Target, desulfoferrodoxin from Erysipelotrichales: MKWEMIKMHFYKNKNDNFFLQFDEEVQDSEELLHVLVEKHEGDETKHQPIITKEKQQVKVKVGDVMHPMTQEHHISMIFLKTKQGGQYKMLSYLDTPIVTFELSEDDEALEVYGYCNLHGLWKEVA

Starting antibody Fv: VH: QITLKESGPTLVKPTQTLTLTCTFSGFSVSTETMIASWIRQPPGKALEWLALIAFDDEKRNNPSLKSRLTVTKDTSKNQVVLTMTNMDPVDTATYYCARHEHPPTFGYWGQGTLVTVSS VL: DIQMTQSPSSLSTSVGDRVTITCRASQGLFGVLAWYQQKPGKAPKLLIYETSKLQSGVASRFSGSGSGTDFTFTISSLQPEDVATYFCQQYTEHPITFGQGTKLEIK

Predicted complex (target, then binder):
Amino acid sequence: MKWEMIKMHFYKNKNDNFFLQFDEEVQDSEELLHVLVEKHEGDETKHQPIITKEKQQVKVKVGDVMHPMTQEHHISMIFLKTKQGGQYKMLSYLDTPIVTFELSEDDEALEVYGYCNLHGLWKEVA
Amino acid sequence: QITLKESGPTLVKPTQTLTLTCTFSGFSVSTETMIASWIRQPPGKALEWLALIAFDDEKRNNPSLKSRLTVTKDTSKNQVVLTMTNMDPVDTATYYCARHEHPPTFGYWGQGTLVTVSS
Amino acid sequence: DIQMTQSPSSLSTSVGDRVTITCRASQGLFGVLAWYQQKPGKAPKLLIYETSKLQSGVASRFSGSGSGTDFTFTISSLQPEDVATYFCQQYTEHPITFGQGTKLEIK
């Protein structure tokens, strides 16, 4: 199966460590919980990733209204799935919820994920 | 009322280490929203961000100066401290401490202290 | 590092006039840009954050706009107390960087 067709599943444990499972889902347990993509109305303006593509750069901001960045409430990860693989940036509350990804010449952005430590995982198609 | 005040030497010789202290009044450096930065302004030139420290001791330094800079926090004295090694005449500037507001923008500033590096 | 270039470097105009200062970034900012006022011998004062949001306690004659790499700061009707140097600041990525400033004077 080609990488770009592989489903990605995000999980976290009790210590907020992230795990990425490819293709088949793993059953939820007390130690490993599936992190589903959110579909909540009203939260999109702060959580939905905004994507700008310029040549070999993919720039991402979370969201149209810039998401808060405090220790208690922040975007902690932005993940980019591409045709040839994936890239991610871990963020602290000291960062702006904006990242730039560099792609190789033959690669192509497919989708972007942003994780809010209080409001979950959000996705946008590139 | 939140105020910040820089203190330290105003004259430093080349190669010496500079230590500046920023004292907070009306606000605790341990408050869970506290992020403080040091910013300098050479005479007639643009502001240059130097370093930051947060309430939980997370730190960032300007990469152009990172080996020369140490930022620390003294919660018992309600202070943030900048240490900058190997001073040179080009480091002559007004040094400000600032508290972040709408991070990382700077809503509260000290009055600044001019540090002259000269023989 | 993101370089910030302001224009003009200085400006002399009359009380009541509309003042426009521009700031250009070396790469796109997603609207995370701030404007400061600095009077001689004093620390900067935050006026505008996120391109167009007015800081609390700042007069409404000050405004900001722009997108991408091009940003504009406007004083709708210049007042005598507005004599100062004005700076932009990007905070899209570390290190935080500032424009070189625009000195504003009254004729």
């Amino acid at each position: 199966m080609k990488w770009e067709m592989i489903k990605m599943h995000f999980y976290k444990n009790k210590n907020d460590n992230f795990f990425l499972q490819f293709d088949e889902e793993v059953q939820d347990s007390e130690e490993l919980l599936h992190v589903l993509v959110e579909k909540h109305e009203g939260d999109e303006t702060k959580h939905q990733p905004i994507i700008t593509k310029e040549k070999q750069q993919v720039k991402v901001k979370v969201g149209d209204v810039m998401h808060p960045m405090t220790q208690e409430h922040h975007i902690s990860m932005i993940f980019l799935k591409t045709k040839q693989g994936g890239q991610y940036k871990m963020l602290s509350y000291l960062d702006t919820p904006i990242v730039t990804f560099e792609l190789s010449e033959d690669d192509e952005a497919l989708e972007v994920y942003g994780y809010c430590n209080l409001h979950g995982l959000w996705k946008e198609v590139a | 009322q939140i105020t910040l005040k820089e203190s330290g030497p105003t004259l430093v010789k080349p190669t010496q280490t500079l230590t500046l202290t920023c004292t907070f009044s009306g606000f605790s450096v341990s408050t869970e929203t506290m992020i403080a930065s040091w910013i300098r302004q050479p005479p007639g030139k643009a502001l240059e961000w130097l370093a930051l420290i947060a309430f939980d001791d997370e730190k960032r330094n300007n990469p152009s100066l990172k080996s020369r800079l140490t930022v620390t926090k003294d919660t018992s004295k309600n202070q943030v401290v900048l240490t900058m090694t190997n001073m040179d005449p080009v480091d002559t500037a007004t040094y400000y401490c600032a508290r972040h507001e709408h991070p990382p923008t700077f809503g509260y500033w000290g009055q600044g202290t001019l540090v002259t590096v000269s023989s | 590092d993101i370089q910030m270039t302001q224009s003009p470097s200085s400006l002399s105009t009359s009380v009541g006039d509309r003042v426009t200062i521009t700031c250009r970034a070396s790469q796109g900012l997603f609207g995370v840009l701030a404007w400061y006022q600095q009077k001689p011998g004093k620390a900067p004062k935050l006026l505008i954050y996120e391109t167009s949001k007015l800081q609390s306690g700042v007069a409404s004659r000050f405004s900001g706009s722009g997108s991408g790499t091009d940003f504009t700061f406007t004083i709708s009707s210049l007042q005598p107390e507005d004599v100062a140097t004005y700076f932009c600041q990007q905070y899209t990525e570390h290190p935080i960087t500032f424009g070189q400033g625009t000195k504003l004077e009254i004729k």

The site combines a strand surface, including target residues K59, V60, K61 and I98, with loops spanning M66 to E72 and S92 to T96. The light chain covers the strands, while the heavy chain gathers around Y93 and L94. Binder residues carry H: for heavy or L: for light, and target residues have no prefix. Numbering is sequential along each chain and follows no antibody scheme.

All structures and binding effects described here are computed predictions, and none has been measured. Each candidate is compared with the reference, the best design so far, which at first is the starting Fv.

## Candidate 1: H:P104→N

H:P104, in CDR-H3, only grazes T96. Is asparagine worth putting here?

Result: Probably, yes. A gain in binding is predicted, and this candidate becomes the reference. H:N104 forms a hydrogen bond to the backbone of L94. The likely advantage is that its amide can donate a hydrogen bond, which proline cannot.

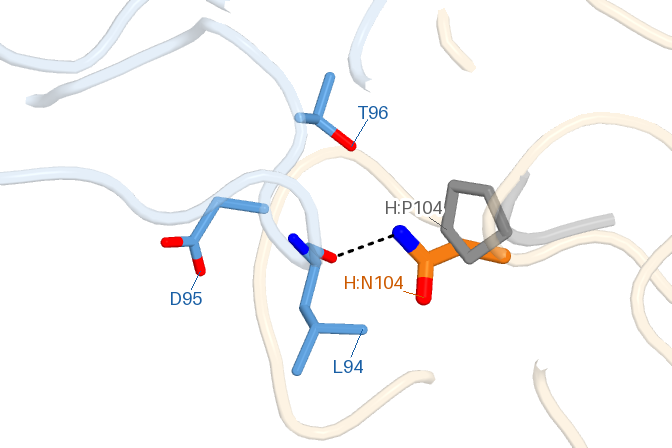
H:P104→N beside L94, D95 and T96, with the old side chain gray, the new one orange and target residues blue. Here and below, any dashes link polar atoms that lie close in one sampled model; only those that persist from model to model count as bonds in the text.

## Candidate 2: H:I35→F

H:I35, in CDR-H1, rests against L94. Say we make it phenylalanine: gain, loss or no real change in binding?

Result: A large predicted loss, so isoleucine stays. The complex cannot be modelled with confidence, leaving the new contacts unknown. The ring may be too bulky for the space beside L94.

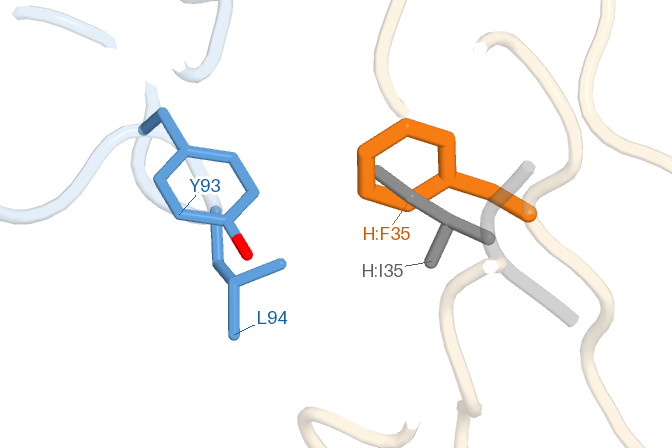
H:I35→F with target residues Y93 and L94.

## Candidate 3: H:R60→N

H:R60, in CDR-H2, hydrogen-bonds to S92, lies against L94 and forms a salt bridge with D95. Is asparagine here favourable or unfavourable for binding?

Result: Unfavourable, by prediction, and arginine is kept. H:N60 makes no lasting contact with the target. It probably lacks the reach to span this loop, and it has no charge to pair with D95.

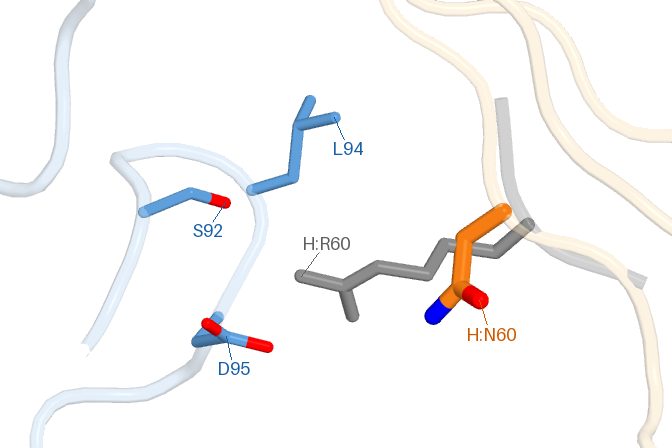
H:R60→N with target residues S92, L94 and D95.

## Candidate 4: L:T92→I

L:T92, in CDR-L3, sits against I98. Which way does affinity move with isoleucine?

Result: Predicted affinity stays about where it is, and the reference is unchanged. L:I92 also touches I98, so the more hydrophobic side chain seems to add little to that contact.

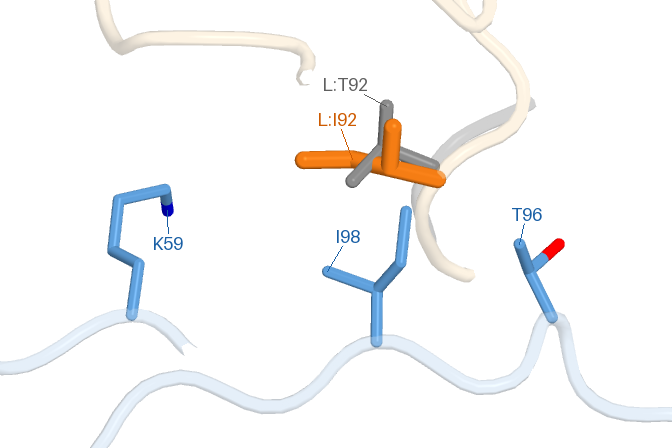
L:T92→I with target residues K59, T96 and I98.

## Candidate 5: L:T92→R

The same threonine beside I98 now becomes arginine. Tighter or looser binding?

Result: Looser in the model, so the replacement is dropped. L:R92 hydrogen-bonds to T100 and makes a backbone hydrogen bond with T96, while L:V32 gains contact with M66. However, the hydrogen bonds from H:D56 to Q71 and from L:Q27 to K59 disappear, as does the contact of L:F30 with T52. Fitting the long, charged side chain may shift the binder enough to cost more than the new bonds return.

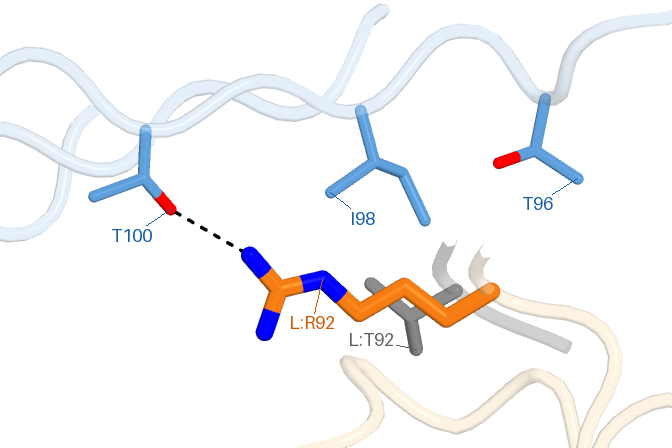
L:T92→R with target residues T96, I98 and T100.

## Candidate 6: L:F30→N

L:F30, in CDR-L1, lies across T52, K59, V60, K61 and I98. Is a change to asparagine worthwhile?

Result: Probably not. Binding is predicted to fall, and the reference stands. L:N30 retains only K59 and I98, and H:D56 no longer rests on Y93. New contacts from H:P103 to M66 and M69, and a hydrogen bond from H:N104 to T96, do not make up the difference. A small polar amide is probably a poor cover for a patch made largely of aliphatic groups, including the lysine stems.

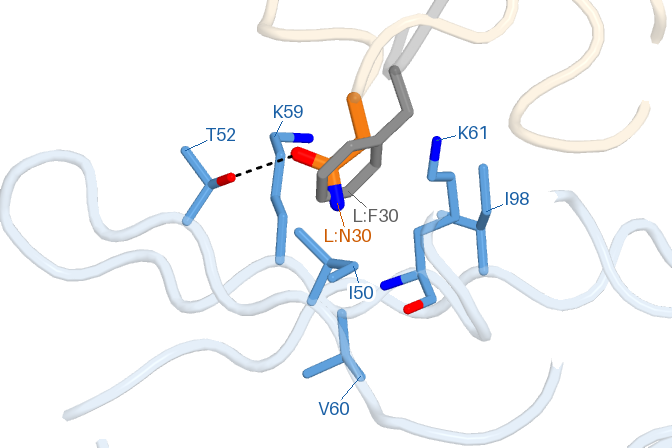
L:F30→N with target residues I50, T52, K59, V60, K61 and I98.

## Candidate 7: H:L52→F

H:L52, in CDR-H2, presses against L94. Suppose we put phenylalanine there: does binding gain, lose or hold steady?

Result: A loss is predicted, and leucine remains. H:F52 still meets L94, but H:R60 no longer does. The ring appears to crowd a neighbour without finding a new partner of its own.

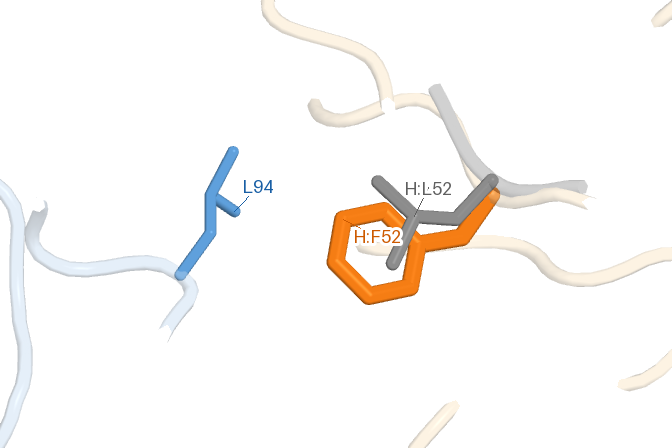
H:L52→F with target residue L94.

## Candidate 8: H:I35→M

H:I35, another partner of L94, becomes methionine. Is that favourable or unfavourable?

Result: Unfavourable for predicted binding, so isoleucine is retained. H:M35 still touches L94, H:N104 gains a hydrogen bond to T96, and L:F30 reaches I50. These contacts do not explain the loss. Together with the phenylalanine result, it suggests that this position prefers a compact, branched shape.

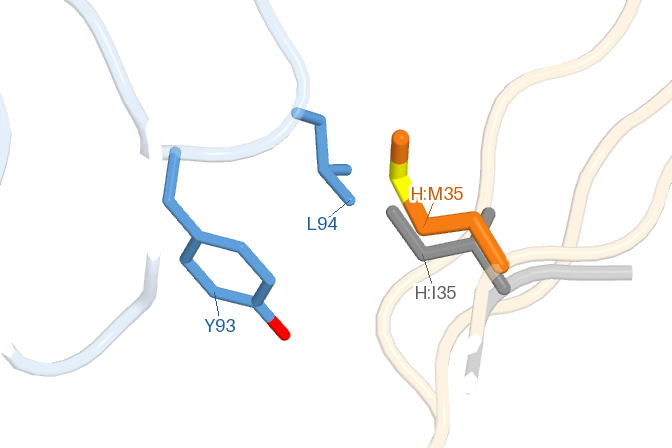
H:I35→M with target residues Y93 and L94.

## Candidate 9: L:V32→H

L:V32, in CDR-L1, nestles against T96 and I98. In which direction does histidine move affinity?

Result: Sharply downward, by prediction, and valine stays. No reliable bound arrangement emerges, so any explanation is tentative. A larger, polar ring may fit poorly where a small hydrophobic side chain meets the target.

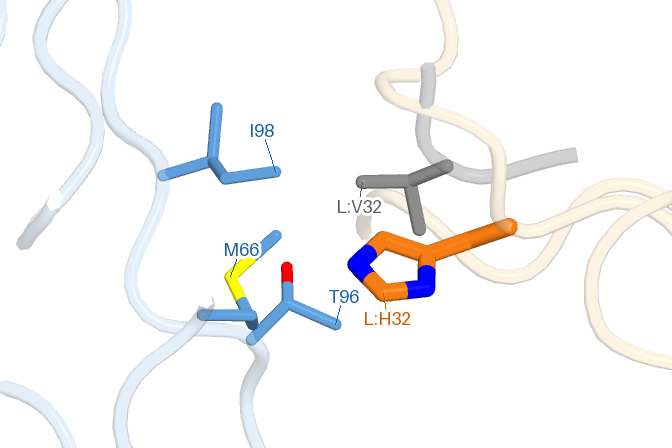
L:V32→H with target residues M66, T96 and I98.

## Candidate 10: L:F30→M

The ring of L:F30 covers T52, K59, V60, K61 and I98. Is binding tighter or looser with methionine?

Result: Tighter, as modelled, and this becomes the reference. L:M30 trades T52 for I50 and keeps the other contacts, while H:N104 adds a hydrogen bond to T96. Unlike asparagine, methionine preserves the hydrophobic cover, and its flexibility may let it follow the strands more closely than a rigid ring.

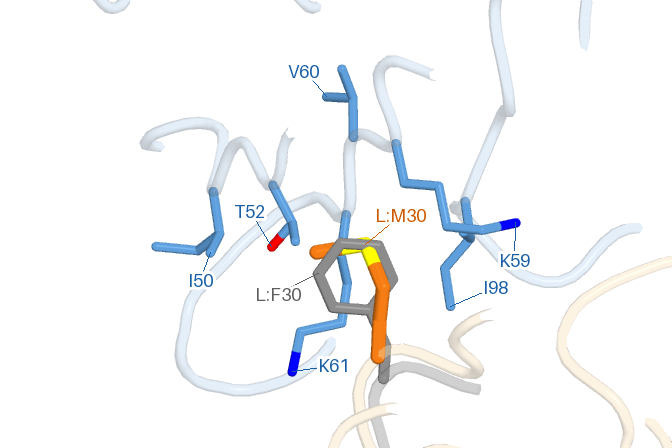
L:F30→M with target residues I50, T52, K59, V60, K61 and I98.

## Candidate 11: H:A54→G

H:A54, in CDR-H2, touches Y93. Is it worth trimming to glycine?

Result: Not for binding, where no real change is expected. The reference keeps alanine. H:G54 only brushes Y93 and L94, but H:I35 now meets Y93, which may compensate for the missing methyl group.

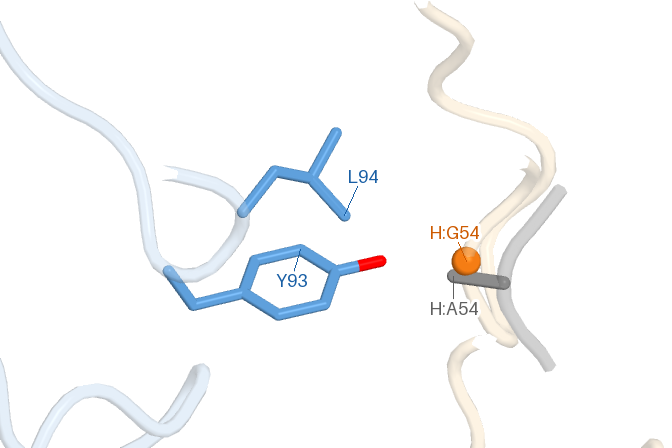
H:A54→G with target residues Y93 and L94.

## Candidate 12: L:Q27→D

L:Q27, in CDR-L1, lies along K59 and hydrogen-bonds to it. Say we introduce aspartate: gain, loss or no real change?

Result: No real change in predicted binding, so glutamine stays. L:D27 forms a salt bridge with K59 and H:I35 gains contact with Y93, but the backbone hydrogen bond from L:G28 to K59 is lost. One way of holding the lysine seems to replace another of similar value.

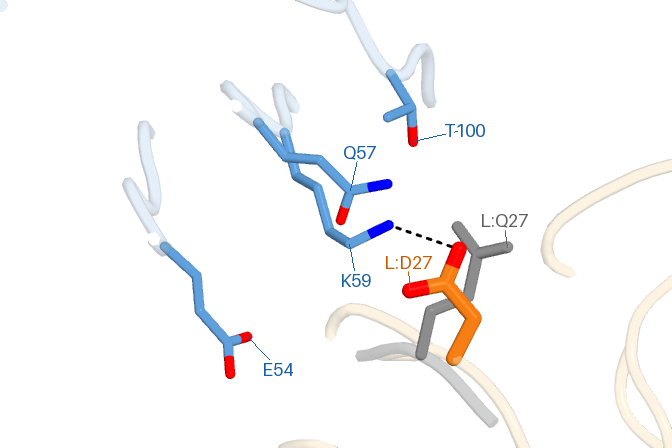
L:Q27→D with target residues E54, Q57, K59 and T100.

## Candidate 13: H:P103→I

H:P103, in CDR-H3, has no consistent contact with the target. Would isoleucine be favourable or unfavourable?

Result: Favourable for computed binding, and the replacement joins the reference. H:I103 settles against M66, M69 and T96, and L:V32 also picks up M66. The branched hydrocarbon probably helps by covering a hydrophobic, methionine-rich surface that proline leaves largely unused.

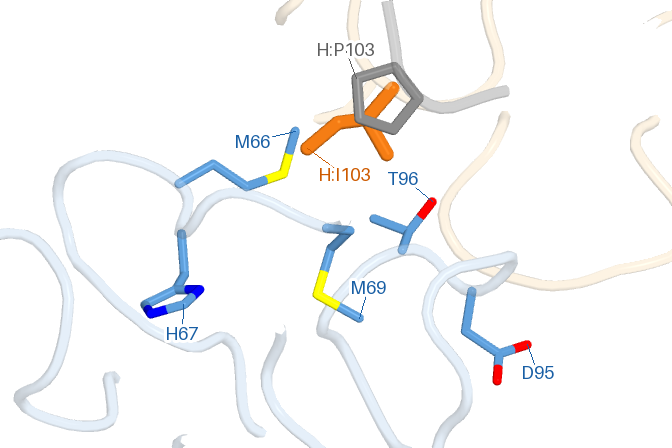
H:P103→I with target residues M66, H67, M69, D95 and T96.

## Candidate 14: H:N104→L

H:N104 hydrogen-bonds to T96 and the backbone of L94. Where does affinity go with leucine?

Result: Downward in the prediction, so asparagine is kept. H:L104 leans on D95 and makes neither bond. L:H94 gains a hydrogen bond to the backbone of target L94, but H:I103 loses contact with T96. Leucine is close to asparagine in shape, which suggests that the polar amide is what matters here.

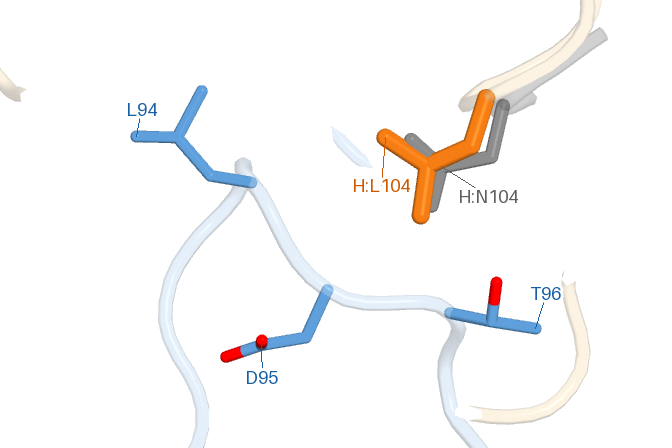
H:N104→L with target residues L94, D95 and T96.

## Candidate 15: L:T92→A

L:T92, still against I98, is shortened to alanine. Tighter or looser?

Result: Neither, according to the model, and threonine remains. L:A92 makes only glancing contact with T96 and I98. Since isoleucine is also neutral, side-chain packing here probably contributes little, although arginine shows that the tolerance has limits.

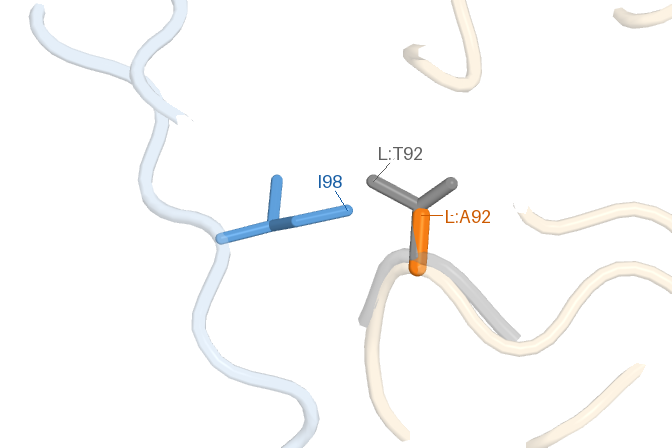
L:T92→A with target residue I98.

## Candidate 16: L:I96→L

L:I96, in CDR-L3, has no stable partner on the target. Is leucine worth a try?

Result: Not for binding, which is expected to stay much the same. The reference is unchanged. L:L96 does not engage the target either, so this conservative replacement probably has little bearing on the interface.

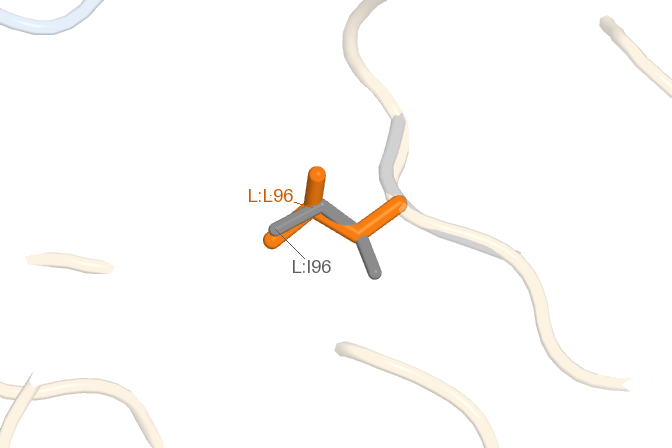
L:I96→L, with no target residue near enough to be drawn.

## Candidate 17: H:E58→R

H:E58, in CDR-H2, just skims Y93 and L94. Suppose we reverse its charge with arginine: gain, loss or no real change?

Result: No real change is predicted, and glutamate stays. H:R58 lies against Y93 and L94, and H:I35 gains contact with Y93. The extra packing brings no evident benefit, perhaps because it is offset by the cost of ordering a long, flexible side chain.

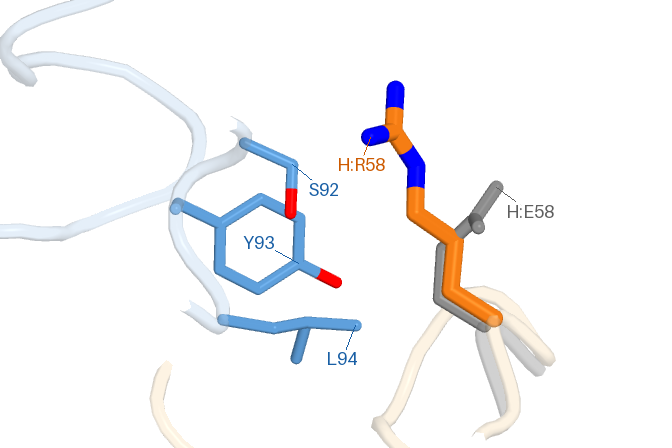
H:E58→R with target residues S92, Y93 and L94.

## The resulting design

The best design of the series carries H:P103→I + H:P104→N + L:F30→M. It is predicted to bind far better than the starting Fv, and its interface is modelled with confidence.

Its sequence: VH: QITLKESGPTLVKPTQTLTLTCTFSGFSVSTETMIASWIRQPPGKALEWLALIAFDDEKRNNPSLKSRLTVTKDTSKNQVVLTMTNMDPVDTATYYCARHEHINTFGYWGQGTLVTVSS VL: DIQMTQSPSSLSTSVGDRVTITCRASQGLMGVLAWYQQKPGKAPKLLIYETSKLQSGVASRFSGSGSGTDFTFTISSLQPEDVATYFCQQYTEHPITFGQGTKLEIK

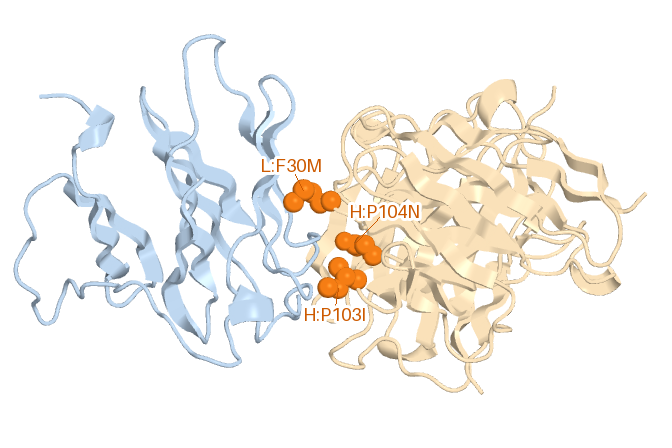
The whole final complex, with the target pale blue, the binder pale orange and the side chains that differ from the start as orange spheres.

## What this target wants

The predictions favour hydrophobic cover on two surfaces. At L:30, flexible methionine suits the strand patch around I50, K59, V60, K61 and I98. At H:103, isoleucine reaches M66 and M69. Next door, H:104 does best with a polar amide that can bond to T96 and the L94 backbone.

Around the side chain of L94, the models prefer aliphatic H:I35 and H:L52, with H:R60 supplying the length and positive charge to reach S92 and D95. Small, hydrophobic L:V32 suits the surface at T96 and I98. H:F55 and H:D56 also contact Y93, though no candidate tests them. There is some latitude at H:54, H:58, L:27, L:92 and L:96.

The predictions argue most strongly against phenylalanine at H:35 and histidine at L:32. They also disfavour methionine at H:35, phenylalanine at H:52, arginine at L:92, asparagine at L:30 or H:60, and leucine at H:104. Added contacts alone do not assure better predicted binding: the favoured side chains match the local shape and polarity while leaving their neighbours' contacts intact.